Side-chain edits in a nanobody against an Actinoplanes TLP18.3/Psb32/MOLO-1 protein

The surface covered by this nanobody comprised a helix with both leucines and charged residues, the β-strand beside it, and a loop near the N-terminus. It belongs to the Actinoplanes protein annotated as "TLP18.3, Psb32 and MOLO-1 founding protein of phosphatase". Nobody measured binding here; all structures and outcomes were computed.

Target: MTVGDVTPLEQPVDSPFSTRQLLRLDEALRVADRVTGLNFSIYLGPLEDPSRESAEKLHAQTRDPRRAVLIAVSPEQRKLEIITGSDARKRISDRDAKLAGLSMAASFGGGDLAGGLMIGIDQLASHAGRA

Starting nanobody: QVQLVESGGGLVQAGDSLRLACAASGITDDLRTVGWFRQAPGKEREYIARIYTKIGIAYYADSVKGRYTISRDNAKNTAYLQMNSLKPEDTANYYCAAGLVATPDTSESTFDYWGQGTQVTVSS

Numbering is sequential along each chain, not Kabat or IMGT. Every edit was made in the binder, and each mutant was built on and compared with the incumbent, the best design up to that point.

1. Thr53→Ala removed a CDR2 hydroxyl from a residue that hydrogen-bonded to target Arg30. The prediction showed no real change in affinity, and the incumbent stayed. Alanine only grazed Arg30, so that bond was apparently dispensable.

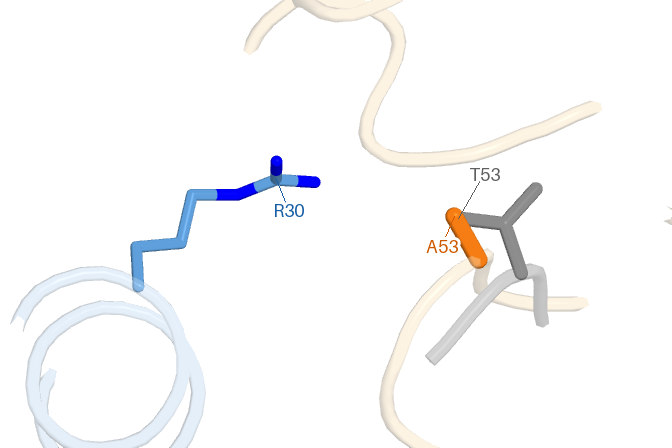
Thr53→Ala beside target Arg30, with the old side chain gray, the new one orange and target residues blue. Only one of the repeated predictions is pictured each time, with dashes for its possible hydrogen bonds; the text goes by what most predictions agree on, which may be fewer bonds.

2. Arg32→Lys changed a CDR1 residue that formed a salt bridge with target Asp26 and lay against target Arg30 despite their like charges. The result was a predicted regression from the incumbent. Lysine kept the salt bridge, but the Arg30 contact went and the binder moved. Charge alone seemed insufficient, perhaps because arginine also offers a broad, flat surface.

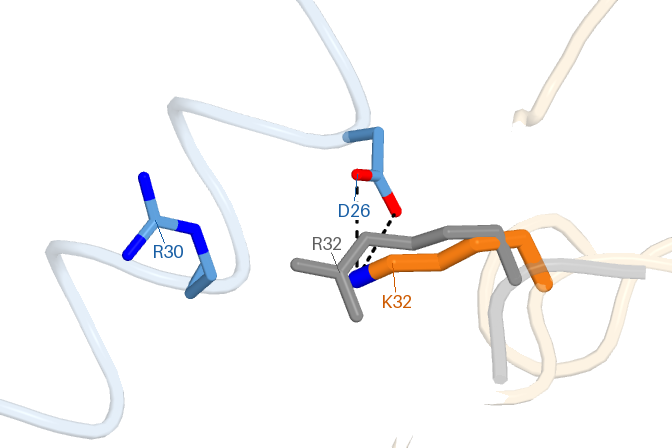
Arg32→Lys with target Asp26 and Arg30.

3. Tyr52→Ile + Val101→Glu altered a CDR2 residue resting on target Leu22 and a CDR3 residue brushing target Leu23. Predicted binding strength seemed level with the incumbent, so neither was kept. Ile52 still met Leu22, while Glu101 found no lasting partner. The binder repositioned, trading Gly56's backbone bonds to the target strand for contacts with target Phe17 and Leu22, which may have evened things out.

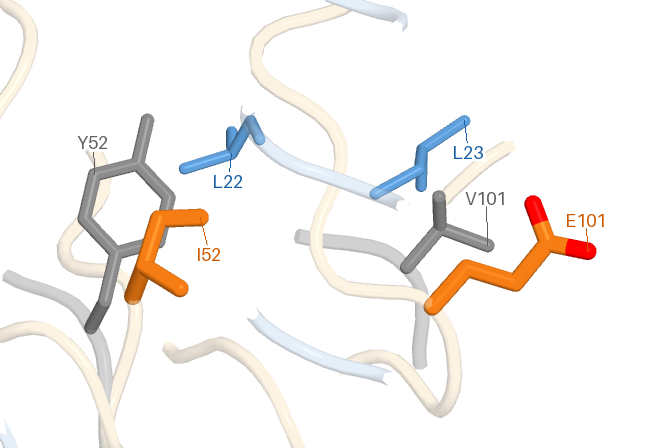
Tyr52→Ile + Val101→Glu with target Leu22 and Leu23.

4. Gly56→Trp added a large side chain where CDR2 had only backbone hydrogen bonds, to target Ile42 and Leu44. Placed in the incumbent, it shifted predicted binding favorably and was carried forward. The indole lay against target Ser41, Tyr43, Leu58 and Thr62, and of the backbone bonds, the one to Ile42 remained. The likely benefit was covering a surface that glycine had left bare.

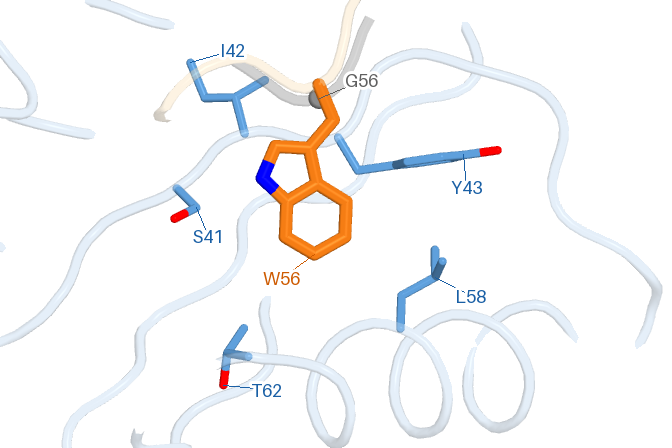
Gly56→Trp with target Ser41, Ile42, Tyr43, Leu58 and Thr62.

5. Asp29→Glu + Ile57→Glu changed a CDR1 residue with a backbone hydrogen bond to target Arg30 and a CDR2 residue nestled against target Phe17 and Leu44. The computed verdict was destabilizing for binding. Glu29 lost its contact, Glu57 retained only Leu44, and the binder shifted, breaking the salt bridge from its Lys65 to target Asp14. A carboxylate among nonpolar groups was a plausible culprit, though neither edit was tried alone.

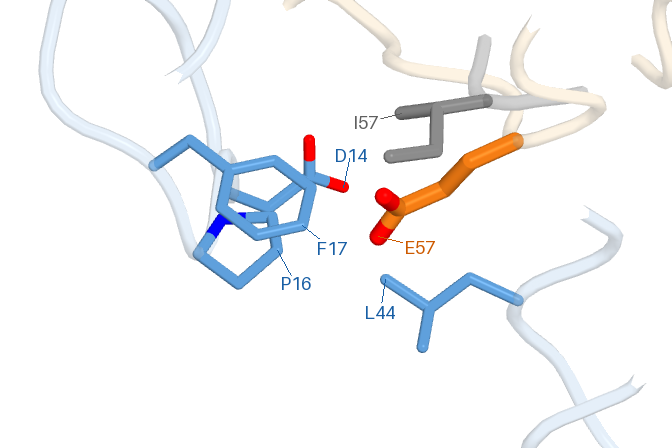
Ile57→Glu with target Asp14, Pro16, Phe17 and Leu44.

6. Ile57→Leu + Pro104→Ile replaced the same Phe17 and Leu44 contact, along with a CDR3 proline sitting on target Thr19 and Leu22. This mutant was expected to come out ahead, and it became the incumbent. Leu57 met target Pro16 and Phe17, while Ile104 reached target Pro12 and made a backbone hydrogen bond to Thr19. Binder Thr103 also bonded to Thr19, and Trp56 regained the backbone bond to Leu44. Removing proline frees a backbone NH, which may have helped, but the credit belonged to the pair.

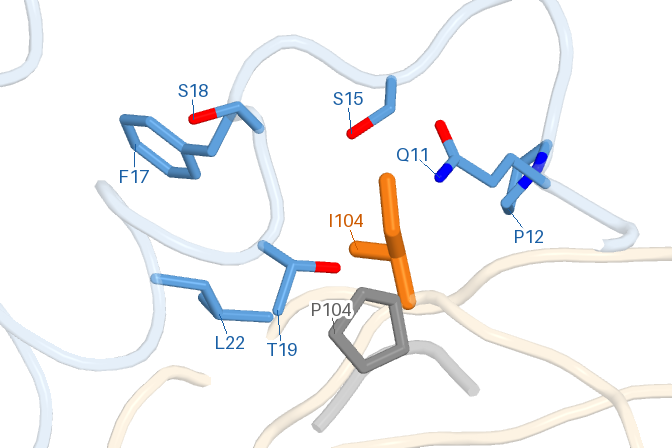
Pro104→Ile with target Gln11, Pro12, Ser15, Phe17, Ser18, Thr19 and Leu22.

7. Leu57→Tyr put an aromatic ring where leucine touched target Pro16 and Phe17. Predicted affinity was essentially unchanged, and leucine stayed. Tyrosine held on to Pro16 and swapped Phe17 for Leu44, suggesting that this patch accepted more than one hydrophobic shape.

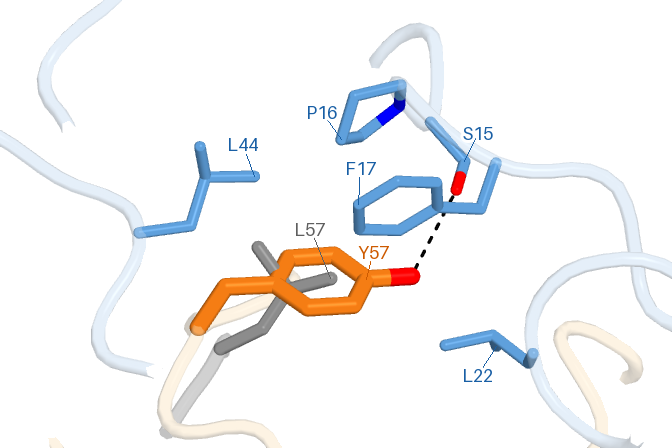
Leu57→Tyr with target Ser15, Pro16, Phe17, Leu22 and Leu44.

8. Ser107→Asn changed a CDR3 residue with no consistent partner on the target. The model gave no change from the incumbent, which stood. Asparagine found no partner either, so the position probably contributed little.

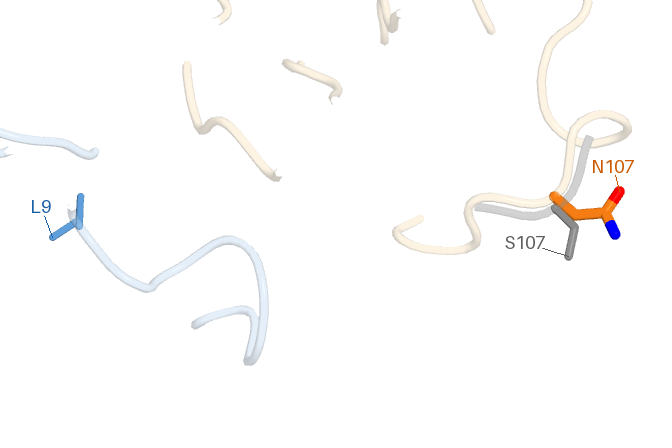
Ser107→Asn with target Leu9.

9. Tyr52→Glu put an acid in place of the ring on target Leu22. Predicted binding strength fell far below the incumbent's. Glutamate made no stable contact, and the hydrogen bonds from binder Thr103 and Ile104 to target Thr19 both disappeared. Since isoleucine had been tolerated in mutant 3, the position seemed to need nonpolar cover for Leu22 more than a ring as such.

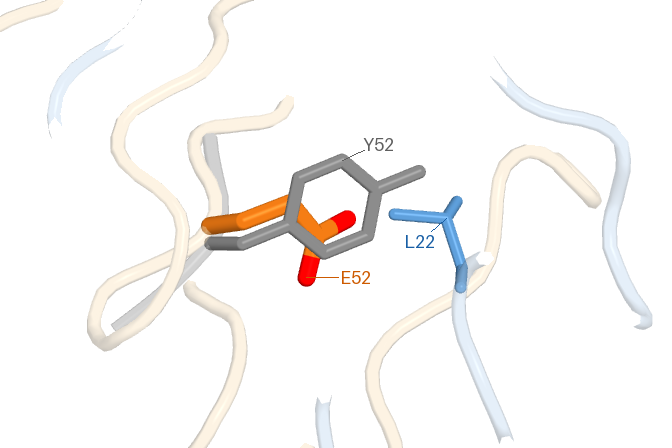
Tyr52→Glu with target Leu22.

10. Ile55→Leu + Asp105→Tyr changed a CDR2 residue tucked among target Leu22, Leu25, Leu29 and Ile42, and a CDR3 residue skimming target Thr19. Together they shifted predicted binding sharply for the worse. Leu55 gained target Phe17 but lost Leu25 and Leu29, while Tyr105 met target Leu9 and Gln11. The groove between helix and strand may have preferred isoleucine's branching, although the tyrosine could also have been responsible.

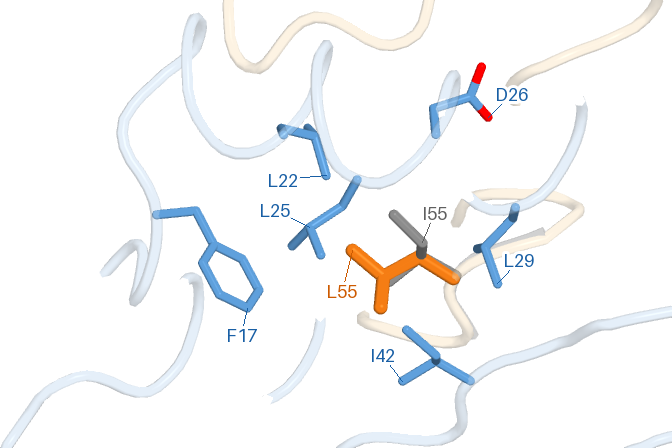
Ile55→Leu with target Phe17, Leu22, Leu25, Asp26, Leu29 and Ile42.

11. Tyr59→Ala + Thr106→Phe removed a CDR2 ring that lay on target Pro12 and Ser15, hydrogen-bonding to the latter, and enlarged a CDR3 residue at the fringe of target Glu10. The pair was computed to destabilize binding. Ala59 and Phe106 merely brushed target Asp14 and Val13, respectively. Binder Leu57 picked up Ser15, but both CDR3 bonds to target Thr19 were lost. Thinner packing on the loop or a disturbed CDR3 could each have explained it.

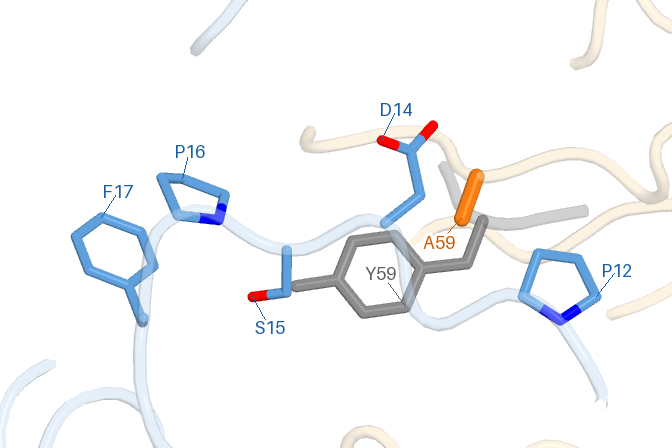
Tyr59→Ala with target Pro12, Asp14, Ser15, Pro16 and Phe17.

12. Arg32→Tyr + Trp56→Phe replaced the salt-bridge partner of target Asp26 and the indole lying on target Tyr43, Leu58, Gln61 and Thr62. This mutant was expected to finish behind the incumbent. Tyr32 touched target Asp26 and Arg30 but could form no salt bridge, and the one from binder Lys65 to target Asp14 went too. Phe56 kept both backbone bonds and met target Ser41, Tyr43, Thr62 and Leu70. Either edit might have carried the cost.

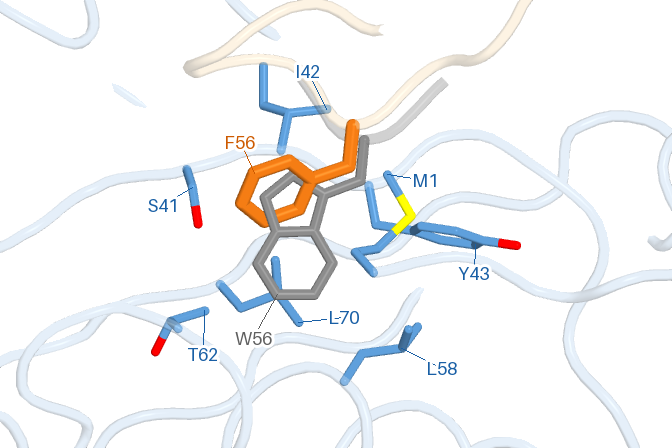
Trp56→Phe with target Met1, Ser41, Ile42, Tyr43, Leu58, Thr62 and Leu70.

13. Trp56→Phe alone shrank that same ring on target Tyr43 and its neighbors. Predicted affinity was about the same, so tryptophan stayed. Phenylalanine preserved the backbone bonds and touched target Ser41, Tyr43 and Leu70, while binder Asn77 gained a hydrogen bond to target Arg63. Either aromatic apparently served, which pointed to Arg32→Tyr as the liability in mutant 12.

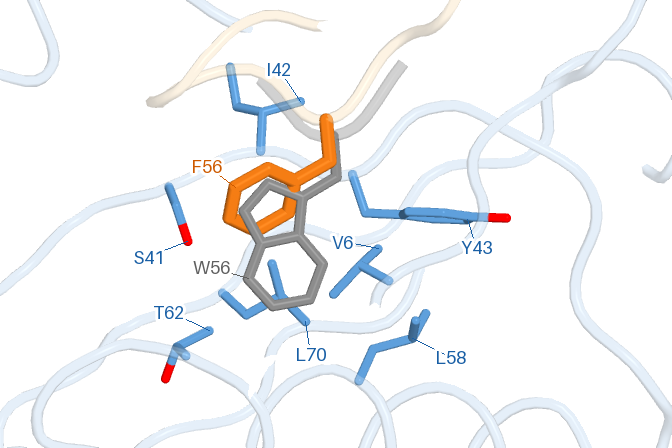
Trp56→Phe with target Val6, Ser41, Ile42, Tyr43, Leu58, Thr62 and Leu70.

14. Asp30→Ser removed a CDR1 charge that had no persistent contact with the target. The model rated it on a par with the incumbent, and it was not kept. Serine made no lasting contact either. The salt bridge from binder Lys65 to target Asp14 vanished at no evident cost, so it probably did not explain the losses in mutants 5 and 12.

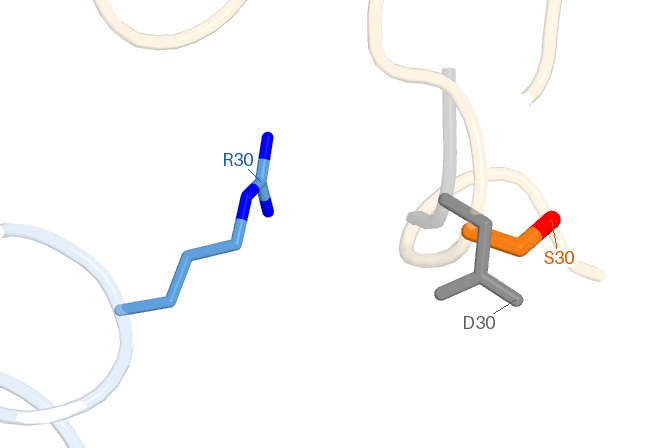
Binder Asp30→Ser with target Arg30.

15. Tyr59→Ile exchanged the ring on target Pro12 and Ser15, and its hydrogen bond, for a branched aliphatic group. Predicted binding strength rose above the incumbent's, and the edit was kept. Isoleucine settled against target Val13 instead. A compact hydrophobic contact may have suited this loop better, though the contacts alone did not fully explain the gain. The Ser15 bond was evidently not required.

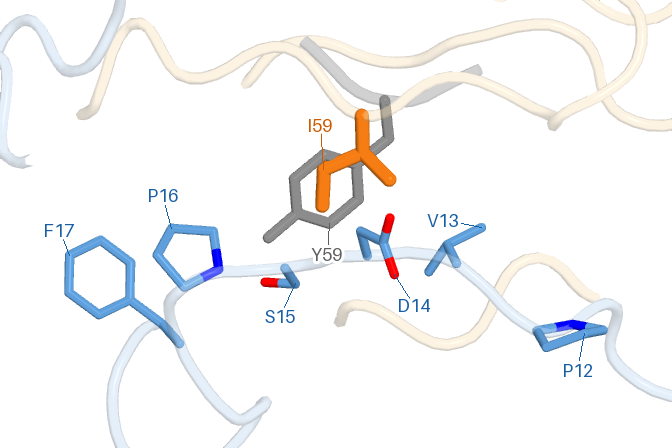
Tyr59→Ile with target Pro12, Val13, Asp14, Ser15, Pro16 and Phe17.

16. Lys54→Tyr + Thr103→Val changed two polar residues. In CDR2, Lys54 lay along target Leu29 and Arg30, formed a salt bridge with Asp33, and hydrogen-bonded to Asn39 and the backbones of Phe40 and Ile42; in CDR3, Thr103 hydrogen-bonded to target Thr19. The pair shifted predicted binding very unfavorably. Tyr54 kept only the backbone bond to Ile42, and Val103 touched Thr19 without bonding. New CDR3 contacts with target Asp26 and Leu22 came alongside the loss of binder Thr53's bond to Arg30 and Ile104's contact with Ser18. Dismantling the lysine's network was the likelier cause, but it was not isolated.

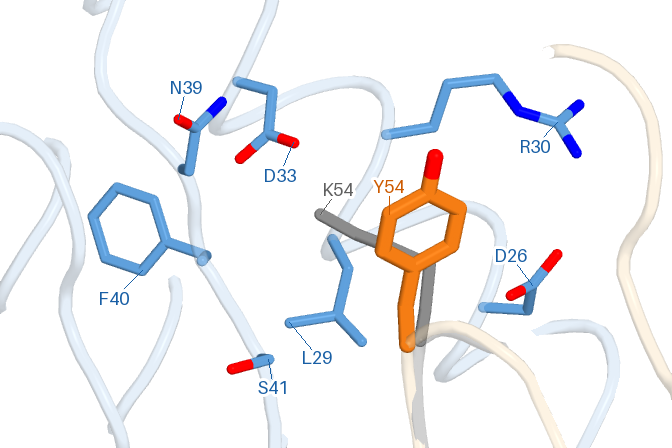
Lys54→Tyr with target Asp26, Leu29, Arg30, Asp33, Asn39, Phe40 and Ser41.

The best design overall was mutant 15, carrying Gly56→Trp + Ile57→Leu + Tyr59→Ile + Pro104→Ile. It was predicted to bind far better than the starting nanobody, with a confidently modelled interface.

Final nanobody: QVQLVESGGGLVQAGDSLRLACAASGITDDLRTVGWFRQAPGKEREYIARIYTKIWLAIYADSVKGRYTISRDNAKNTAYLQMNSLKPEDTANYYCAAGLVATIDTSESTFDYWGQGTQVTVSS

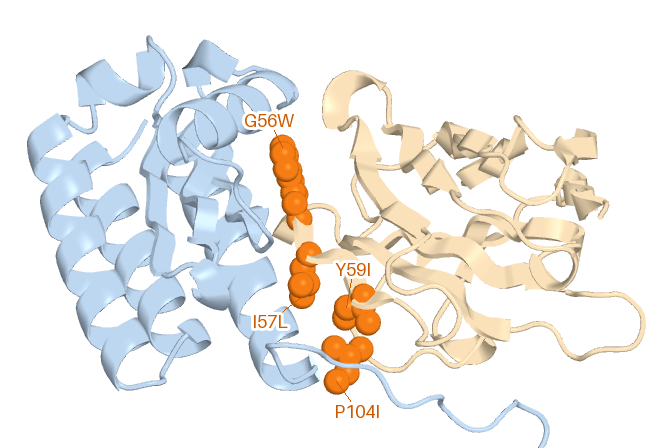
The whole final complex, with the target pale blue, the binder pale orange and side chains that differ from the start as orange spheres.

For this target, the predictions favored an interface built around CDR2, with its backbone paired to target Ile42 and Leu44 and an aromatic, Trp or Phe, at binder position 56 over target Tyr43. They favored hydrophobic side chains at binder positions 52 (on target Leu22), 57 (on Pro16 and Phe17) and 59 (isoleucine, on Val13). Binder Arg32, facing target Asp26 and Arg30, was preferred to lysine and apparently to tyrosine. On evidence from paired edits only, the predictions also favored Lys54 at target Asp33, Ile55 in the leucine-lined groove, and Thr103 and Ile104 bonded to target Thr19. Binder positions 30, 53 and 107 tolerated the edits tried. The changes to avoid were an acid at binder position 52 and possibly 57, and probably anything that stripped away the polar contacts of Arg32 or Lys54.